# Shaping a minibinder for a CYTH domain

The target is a CYTH domain-containing protein from unclassified Gemmatimonadota, possibly one domain of a longer chain: MKSPSQESADELELKARVDDPAALETAIVEAGGELMFRGEMIDRRYDRKGKLERHDQVLRLRVFRPDTGAAPFGVLGWKGPVSVRDGYKHREEHETQVAQPEAARIILERLGYEVVLRIDRKIAEYRVAGAMVRIEWYPAMDVLVEIEGEPEAIEGAVRATGLSRDRFLPVALPHFVRAYEERTGQTARLAL

The starting design is a 64-residue minibinder: MSDDRENDSPELKAALRRLRRVLEEKGVSESLIRWYILSGRAFAKEEGTDPEEAIEEFKDLNKL

Predicted structure:
Amino acid sequence: MKSPSQESADELELKARVDDPAALETAIVEAGGELMFRGEMIDRRYDRKGKLERHDQVLRLRVFRPDTGAAPFGVLGWKGPVSVRDGYKHREEHETQVAQPEAARIILERLGYEVVLRIDRKIAEYRVAGAMVRIEWYPAMDVLVEIEGEPEAIEGAVRATGLSRDRFLPVALPHFVRAYEERTGQTARLAL
Amino acid sequence: MSDDRENDSPELKAALRRLRRVLEEKGVSESLIRWYILSGRAFAKEEGTDPEEAIEEFKDLNKL
Repeated sequence: MKSPSQESADELELKARVDDPAALETAIVEAGGELMFRGEMIDRRYDRKGKLERHDQVLRLRVFRPDTGAAPFGVLGWKGPVSVRDGYKHREEHETQVAQPEAARIILERLGYEVVLRIDRKIAEYRVAGAMVRIEWYPAMDVLVEIEGEPEAIEGAVRATGLSRDRFLPVALPHFVRAYEERTGQTARLAL
Repeated sequence: MSDDRENDSPELKAALRRLRRVLEEKGVSESLIRWYILSGRAFAKEEGTDPEEAIEEFKDLNKL
């Protein structure tokens, strides 16, 4: 993951639908990608009576459960309101790793925060071409790949995937959910 | 590559040229301009709507 000390909006991301995840993983490894994590990644966004949403803020506890059986860990994150600086979108962001994610969850709940968004993923995350590439499996939705990094690194990582650049969109998960539901006629399920 | 651009509609090419000019006037680095142009092109193709409208929506989403 990119250093949390970078507060400028120089971190970019793209997402694409993946038709063949096994072929994608093979392409990434053959391009020199290094596997950084495989396991579950469980997102819970918290809010208190809609207050954070009204102020364009996000509070998230993300829990990682390695497939190796190693102890889970969490990342507690906050994102501030979107602003425009030097011609591009920017949000102040802070993250910290938490060794006891269950305790963090309890603390938030005791302070009156409630879960307002649940996303349960199985992931495989790679470092390739200086970017992070994450393959994401959902309970019932298309498989996605997310690429995060600086502009040149992102473009290099896209090439490493072998997928068309036109497949990669700077849009959020809801876009892919709508596309899945329109294409299949099925309701997506993002959480267990 | 010029064959990719030659396959884009005249309307999309024009919208992307206008986007590039906006980014250049803001002083955005060439690598970030390239990212915006490639991403805006992908976005417009995915939307399938009028290219100028799609690029304007893309700009709004990115606060440009």

The site has several chemically distinct parts. Target residues Leu12, Leu14, Pro151 and Ile154 form a hydrophobic patch. Next to it runs a target loop that carries the charged pair Arg165 and Asp166, then the nonpolar Leu169, Pro170 and Val171, before leading toward His175. Another edge of the site is formed by the target's Gly87, Tyr88 and Lys89. The binder lays its second helix across this surface, with further contacts from its other two helices and its tail.

All the structures and binding effects described here are computed, and none has been measured. Each step makes one or more replacements in the parent, meaning the best design so far, and is judged against that parent.

## The second helix across the site

The first step is Trp35Met. The binder's Trp35 projects from the second helix into the hydrophobic patch, where it touches the target's Leu12, Leu14, Pro151 and Ile154, along with Pro170. The replacement is predicted to be harmful, and the variant has no reliable placement on the target. Methionine is hydrophobic too, but a thin, flexible chain may be a poor substitute for a broad, rigid ring. Trp35 stays.

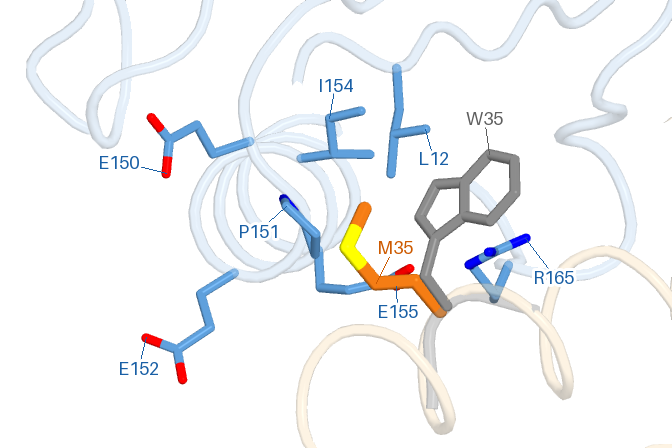
Trp35Met laid onto the parent's pose near target Leu12, Pro151 and Ile154, with the old side chain in gray, the new one in orange and target residues in blue. Each close-up shows one of several predicted models, with close polar atoms joined by dashes; some don't hold up in repeat predictions, and the text doesn't count them.

Two turns along the helix, Ala42Glu changes a small binder residue that rests against the target's Asp166. Predicted affinity falls, and the parent is kept. The model cannot place this variant with confidence, but a likely explanation is that glutamate brings both extra bulk and a negative charge up against an aspartate.

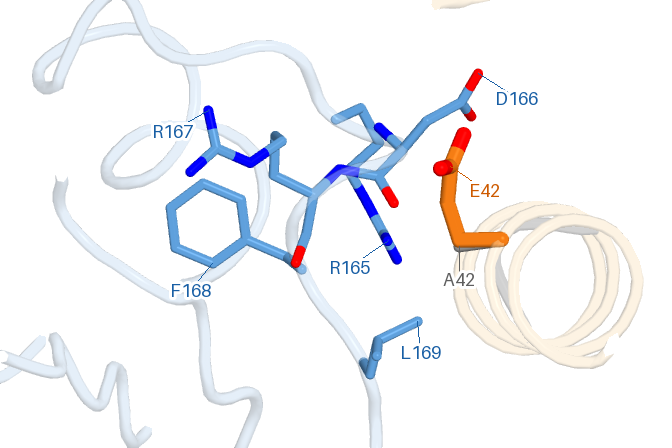
Ala42Glu overlaid on the parent's pose, beside the target loop from Arg165 to Leu169.

Between those positions lies the site of Ser39Trp. The binder's serine forms a hydrogen bond with target Arg165 and sits against Pro170. This replacement is expected to hurt and is set aside. No dependable bound structure emerges, plausibly because tryptophan cannot reproduce the short serine's hydrogen bond and needs much more room beside the loop.

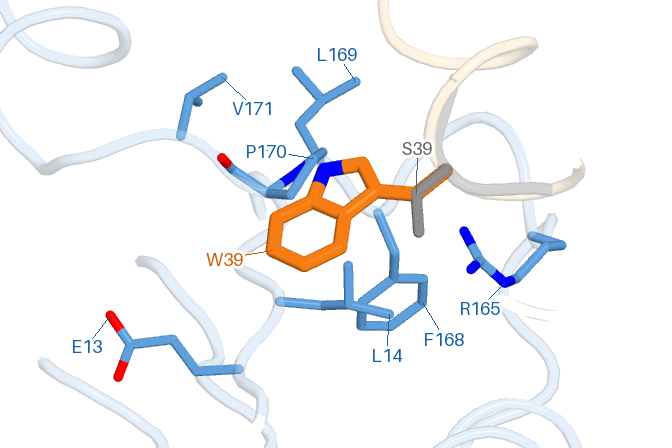
Ser39Trp overlaid on the parent's pose, among target residues including Leu14, Arg165 and Pro170.

## The third helix beside target Lys89

Leu61Phe moves to the binder's third helix, where the leucine only grazes the target's Lys89. The change is predicted to be harmless but brings no clear gain, so the parent keeps its leucine.

The phenylalanine does make fuller contact with Lys89, and binder Tyr36 gains a hydrogen bond to the backbone of target Gly87. Meanwhile, binder Lys63 loses its own contact with Lys89. These shifts may roughly cancel, which is a reason to inspect the neighbors of any new contact.

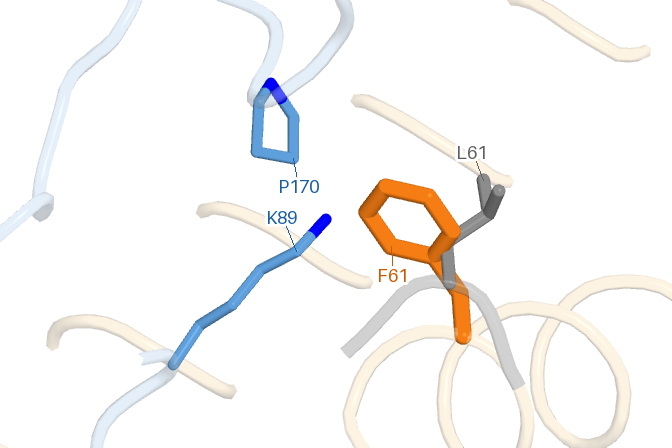
Leu61Phe with the target's Lys89 and Pro170.

## Along the Arg165 and Asp166 loop

Back on the second helix, Leu38Glu replaces a binder leucine that lies against the target's Arg165. The variant underperforms in silico and is dropped, with its binding position left uncertain. A glutamate could in principle pair with arginine, but arginine also has a hydrocarbon stem that leucine can cover. Losing that contact may be the cost, and the target's nearby Glu155 may make an acid less welcome still.

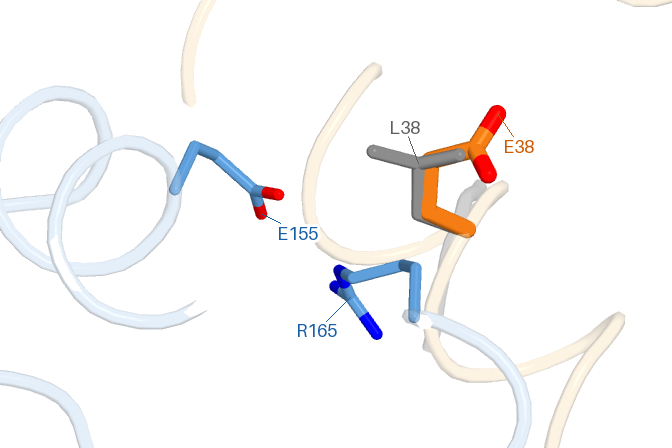
Leu38Glu with the target's Glu155 and Arg165.

The next step combines Ala42Glu + Glu46Ser. In the parent, Ala42 touches target Asp166, while Glu46 contacts target Leu169 and His175 and forms a hydrogen bond with the histidine. The predicted effect is negative, and neither replacement is kept.

There is no trustworthy pose to inspect. The pair leaves the binder's net charge unchanged, yet it still puts an acid near Asp166, and serine is probably too short to reach His175. Since Ala42Glu is already unfavorable alone, this step cannot show what Glu46Ser does by itself.

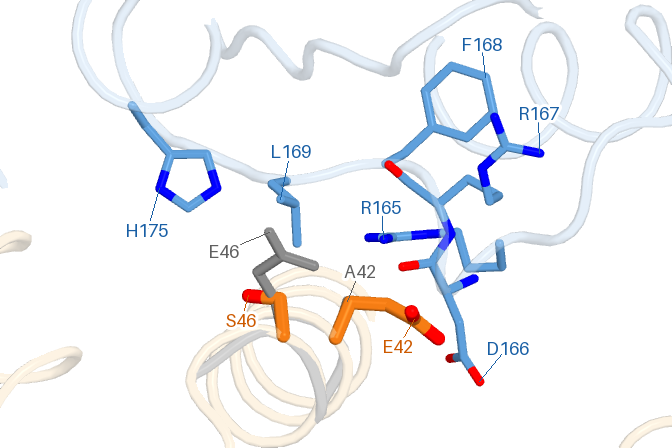
Ala42Glu + Glu46Ser overlaid on the parent's pose, near target Asp166, Leu169 and His175.

Lys45Asp reverses the charge of a binder residue that lies against the target's Asp166 and forms a salt bridge with it. Predicted affinity falls, so Lys45 remains. The variant cannot be positioned reliably, but the chemistry suggests that an attraction has become a repulsion. Together with the results at positions 38 and 42, this argues against adding acids to this stretch of the helix.

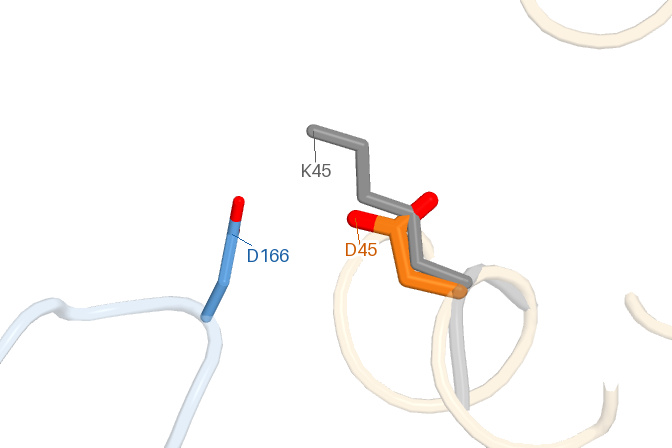
Lys45Asp overlaid on the parent's pose, opposite the target's Asp166.

## The hydrophobic patch and neighboring Tyr88

Tyr36Ile alters a second-helix residue whose ring leans on the target's Tyr88. It is predicted to be harmful and is not carried forward. With no convincing bound arrangement, the reason has to be inferred: isoleucine is shorter and branches close to the backbone, so it may lack the reach and flat surface needed to meet Tyr88.

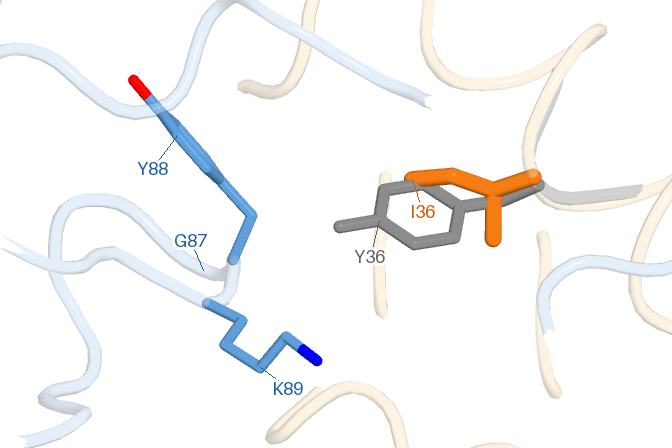
Tyr36Ile overlaid on the parent's pose, beside target Gly87, Tyr88 and Lys89.

Trp35Val returns to the binder tryptophan that spans target Leu12, Leu14, Pro151, Ile154 and Pro170. This replacement is expected to hurt, and the starting design remains the parent. The model again finds no secure placement. Valine probably leaves much of the patch uncovered, and its branched shape is also less favorable in a helix.

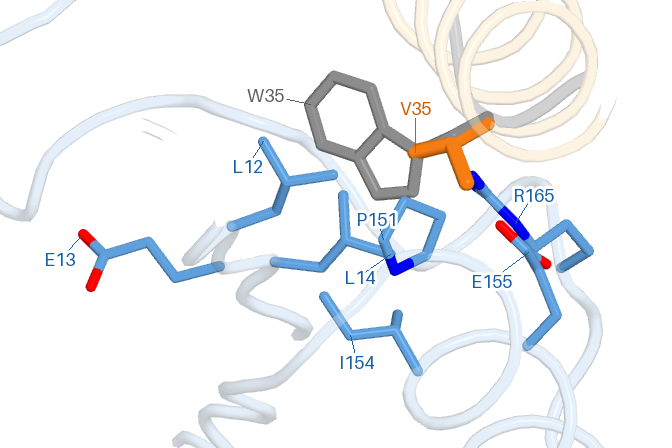
Trp35Val overlaid on the parent's pose, facing target Leu12, Leu14, Pro151 and Ile154.

Trp35Phe replaces the same tryptophan, with the same contacts across the patch and Pro170. The variant outperforms the parent in silico and becomes the new parent.

Phe35 keeps the contacts with target Leu12, Leu14 and Ile154, gives up those with Pro151 and Pro170, and forms a hydrogen bond through its backbone to Arg165. Read alongside methionine and valine, this suggests that the patch prefers a flat aromatic side chain, and that a single ring fits more comfortably than tryptophan's fused pair. Touching more residues does not guarantee a better fit.

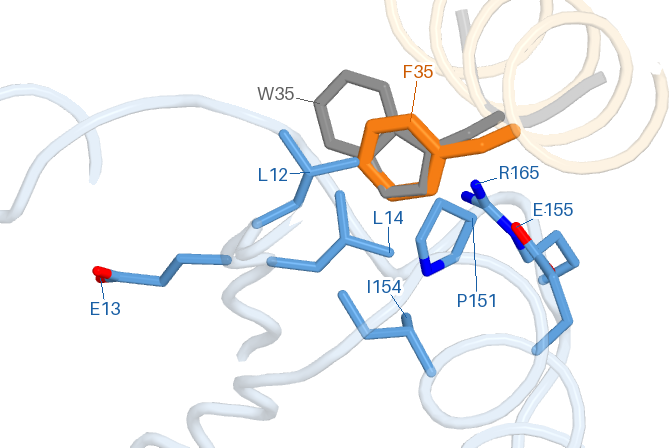
Trp35Phe among target residues including Leu12, Leu14, Ile154 and Arg165.

## The Tyr88 and Lys89 edge

With Phe35 in place, Lys63Arg + Leu64Met changes the binder's tail. In this parent, Lys63 touches the target's Val84 and Lys89, while Leu64 just brushes Gly87 and Tyr88. Predicted affinity rises, and both replacements are carried forward.

The local contacts do not explain the gain. Arg63 touches Lys89 but no longer Val84, and Met64 has no consistent partner on the target. Elsewhere, binder Arg34 is no longer close to target Arg159, which may ease a repulsion between positive charges. Neither replacement can be credited alone.

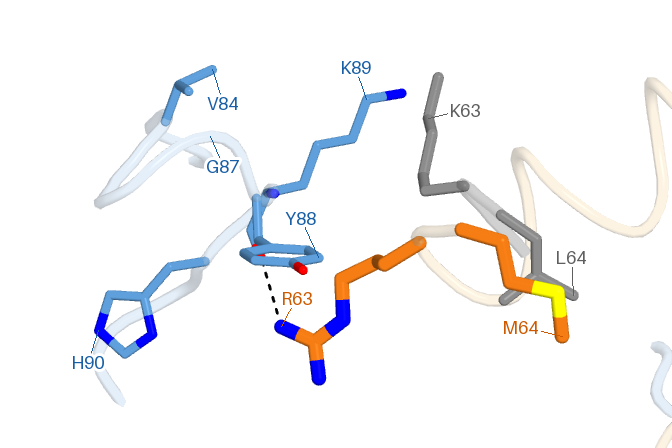
Lys63Arg + Leu64Met near the target's Val84, Gly87, Tyr88 and Lys89.

Tyr36Phe removes the hydroxyl from a binder tyrosine that, in the current parent, makes only glancing contact with target Leu12. The predicted effect is positive, and Phe36 joins the parent.

The new ring rests against target Tyr88, as binder Leu32 now does too. Farther away, binder Ser2 gains a hydrogen bond to target Ser164, and the backbones of binder Asn62 and target Lys89 form another. Removing the hydroxyl may let the ring settle into nonpolar surroundings and the whole binder sit better. The earlier isoleucine result suggests that the ring itself is worth keeping.

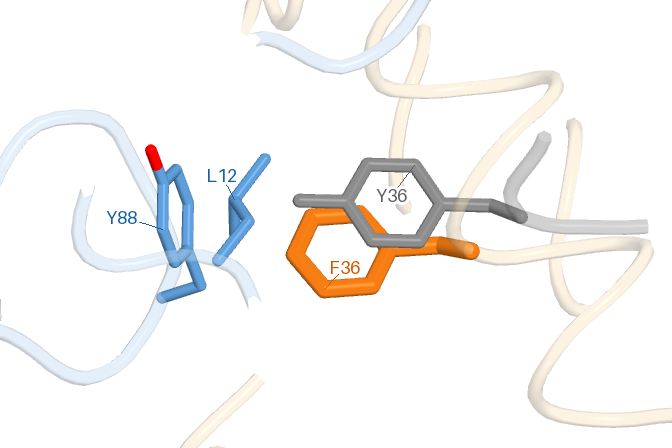
Tyr36Phe with the target's Leu12 and Tyr88.

## The center of the interface and its rim

Phe35Asn + Met64Gln puts polar amides at two binder positions. In the parent, Phe35 covers target Leu12, Leu14 and Ile154, and Met64 now lies against Tyr88. Predicted affinity falls sharply, and the parent stands.

The variant has no credible bound pose. Losing the ring at position 35 is the likelier cause, given the methionine and valine results and the cost of burying an amide among hydrocarbons. However, the glutamine's contribution cannot be separated out.

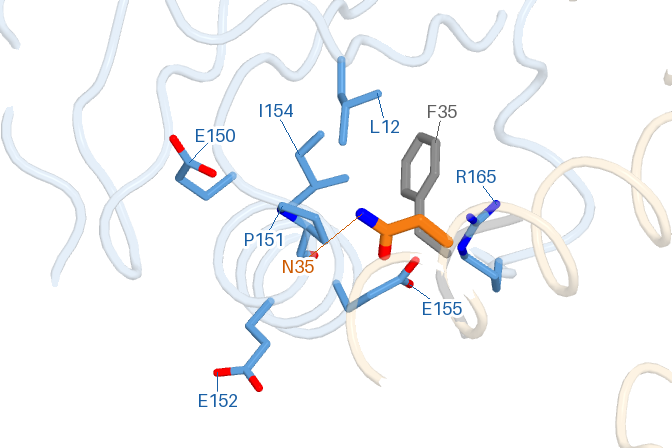
Phe35Asn overlaid on the parent's pose, near target Leu12, Pro151 and Ile154.

Ser39Ala + Asn62Trp involves both the second and third helices. Binder Ser39 hydrogen-bonds to target Arg165 and touches Pro170, while binder Asn62 shares a backbone hydrogen bond with target Lys89. The combination is predicted to be harmful, so neither replacement is adopted.

Trp62 keeps the backbone bond and adds contacts with target Leu12, Tyr88 and Lys89, and binder Phe35 now reaches Pro151. Ala39 still touches Pro170, but the hydrogen bond to Arg165 is gone, as is the one between binder Ser2 and target Ser164. The lost bonds may outweigh the added packing, although either replacement could be responsible.

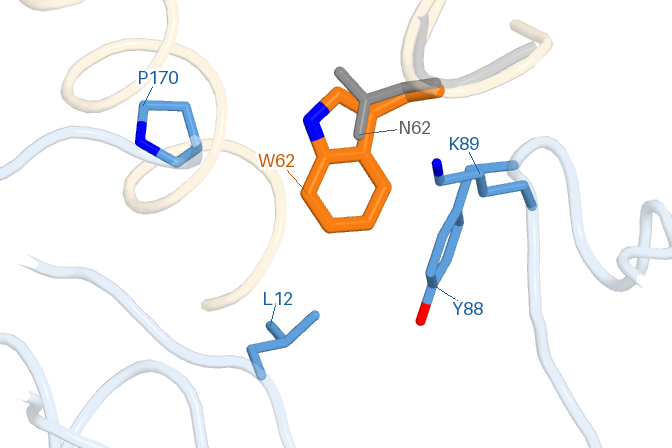
Asn62Trp with the target's Leu12, Tyr88, Lys89 and Pro170.

Ser39Tyr offers a different hydroxyl-bearing side chain in place of the serine that bonds to target Arg165 and touches Pro170. It underperforms in silico by a wide margin and is discarded. No reliable complex is modelled. Tyrosine holds its hydroxyl at the far end of a ring, so, like tryptophan, it probably both crowds the loop and misses the serine's hydrogen bond.

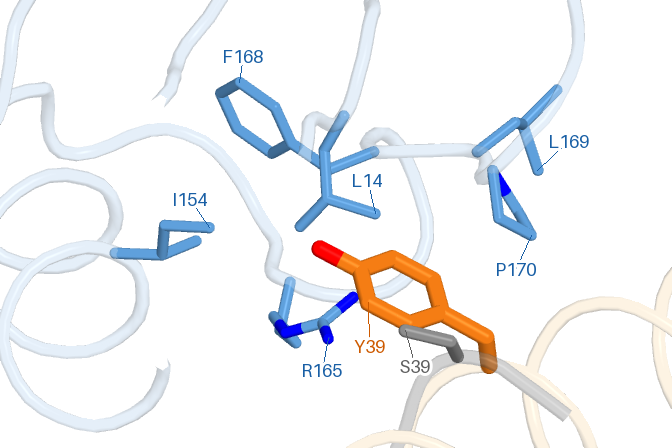
Ser39Tyr overlaid on the parent's pose, among target residues including Leu14, Arg165 and Pro170.

## What this target wants from a binder

The best design carries Trp35Phe + Tyr36Phe + Lys63Arg + Leu64Met: MSDDRENDSPELKAALRRLRRVLEEKGVSESLIRFFILSGRAFAKEEGTDPEEAIEEFKDLNRM

It far outperforms the starting design in silico, and its interface is predicted with confidence.

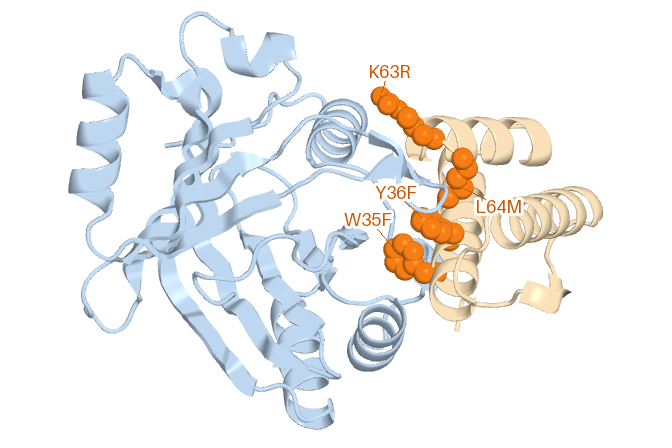
The whole final complex, with the target in pale blue, the binder in pale orange and the side chains that differ from the start as orange spheres.

The predictions favor an interface carried by the binder's second helix, with two adjacent phenylalanines: Phe35 on the target's Leu12, Leu14 and Ile154, and Phe36 joining Leu32 against the target's Tyr88. At position 39 they favor a small, hydrogen-bonding serine beside target Arg165 and Pro170.

Along the target loop, the favored binder keeps a nonpolar Leu38 against Arg165, a small Ala42 against Asp166, and positive Arg41 and Lys45 in salt bridges with that aspartate. Binder Glu46 reaches target His175, though neither it nor Arg41 is tested alone. In the tail, Arg63 and Met64 are favored as a pair, lying against target Lys89 and Tyr88 respectively in the final model.

The predictions argue against giving up the aromatic ring at binder position 35 or 36, putting a bulky ring at 39, or placing an acid at 38, 42 or 45. Larger aromatics on the third helix add contacts but bring no predicted gain in the variants tried.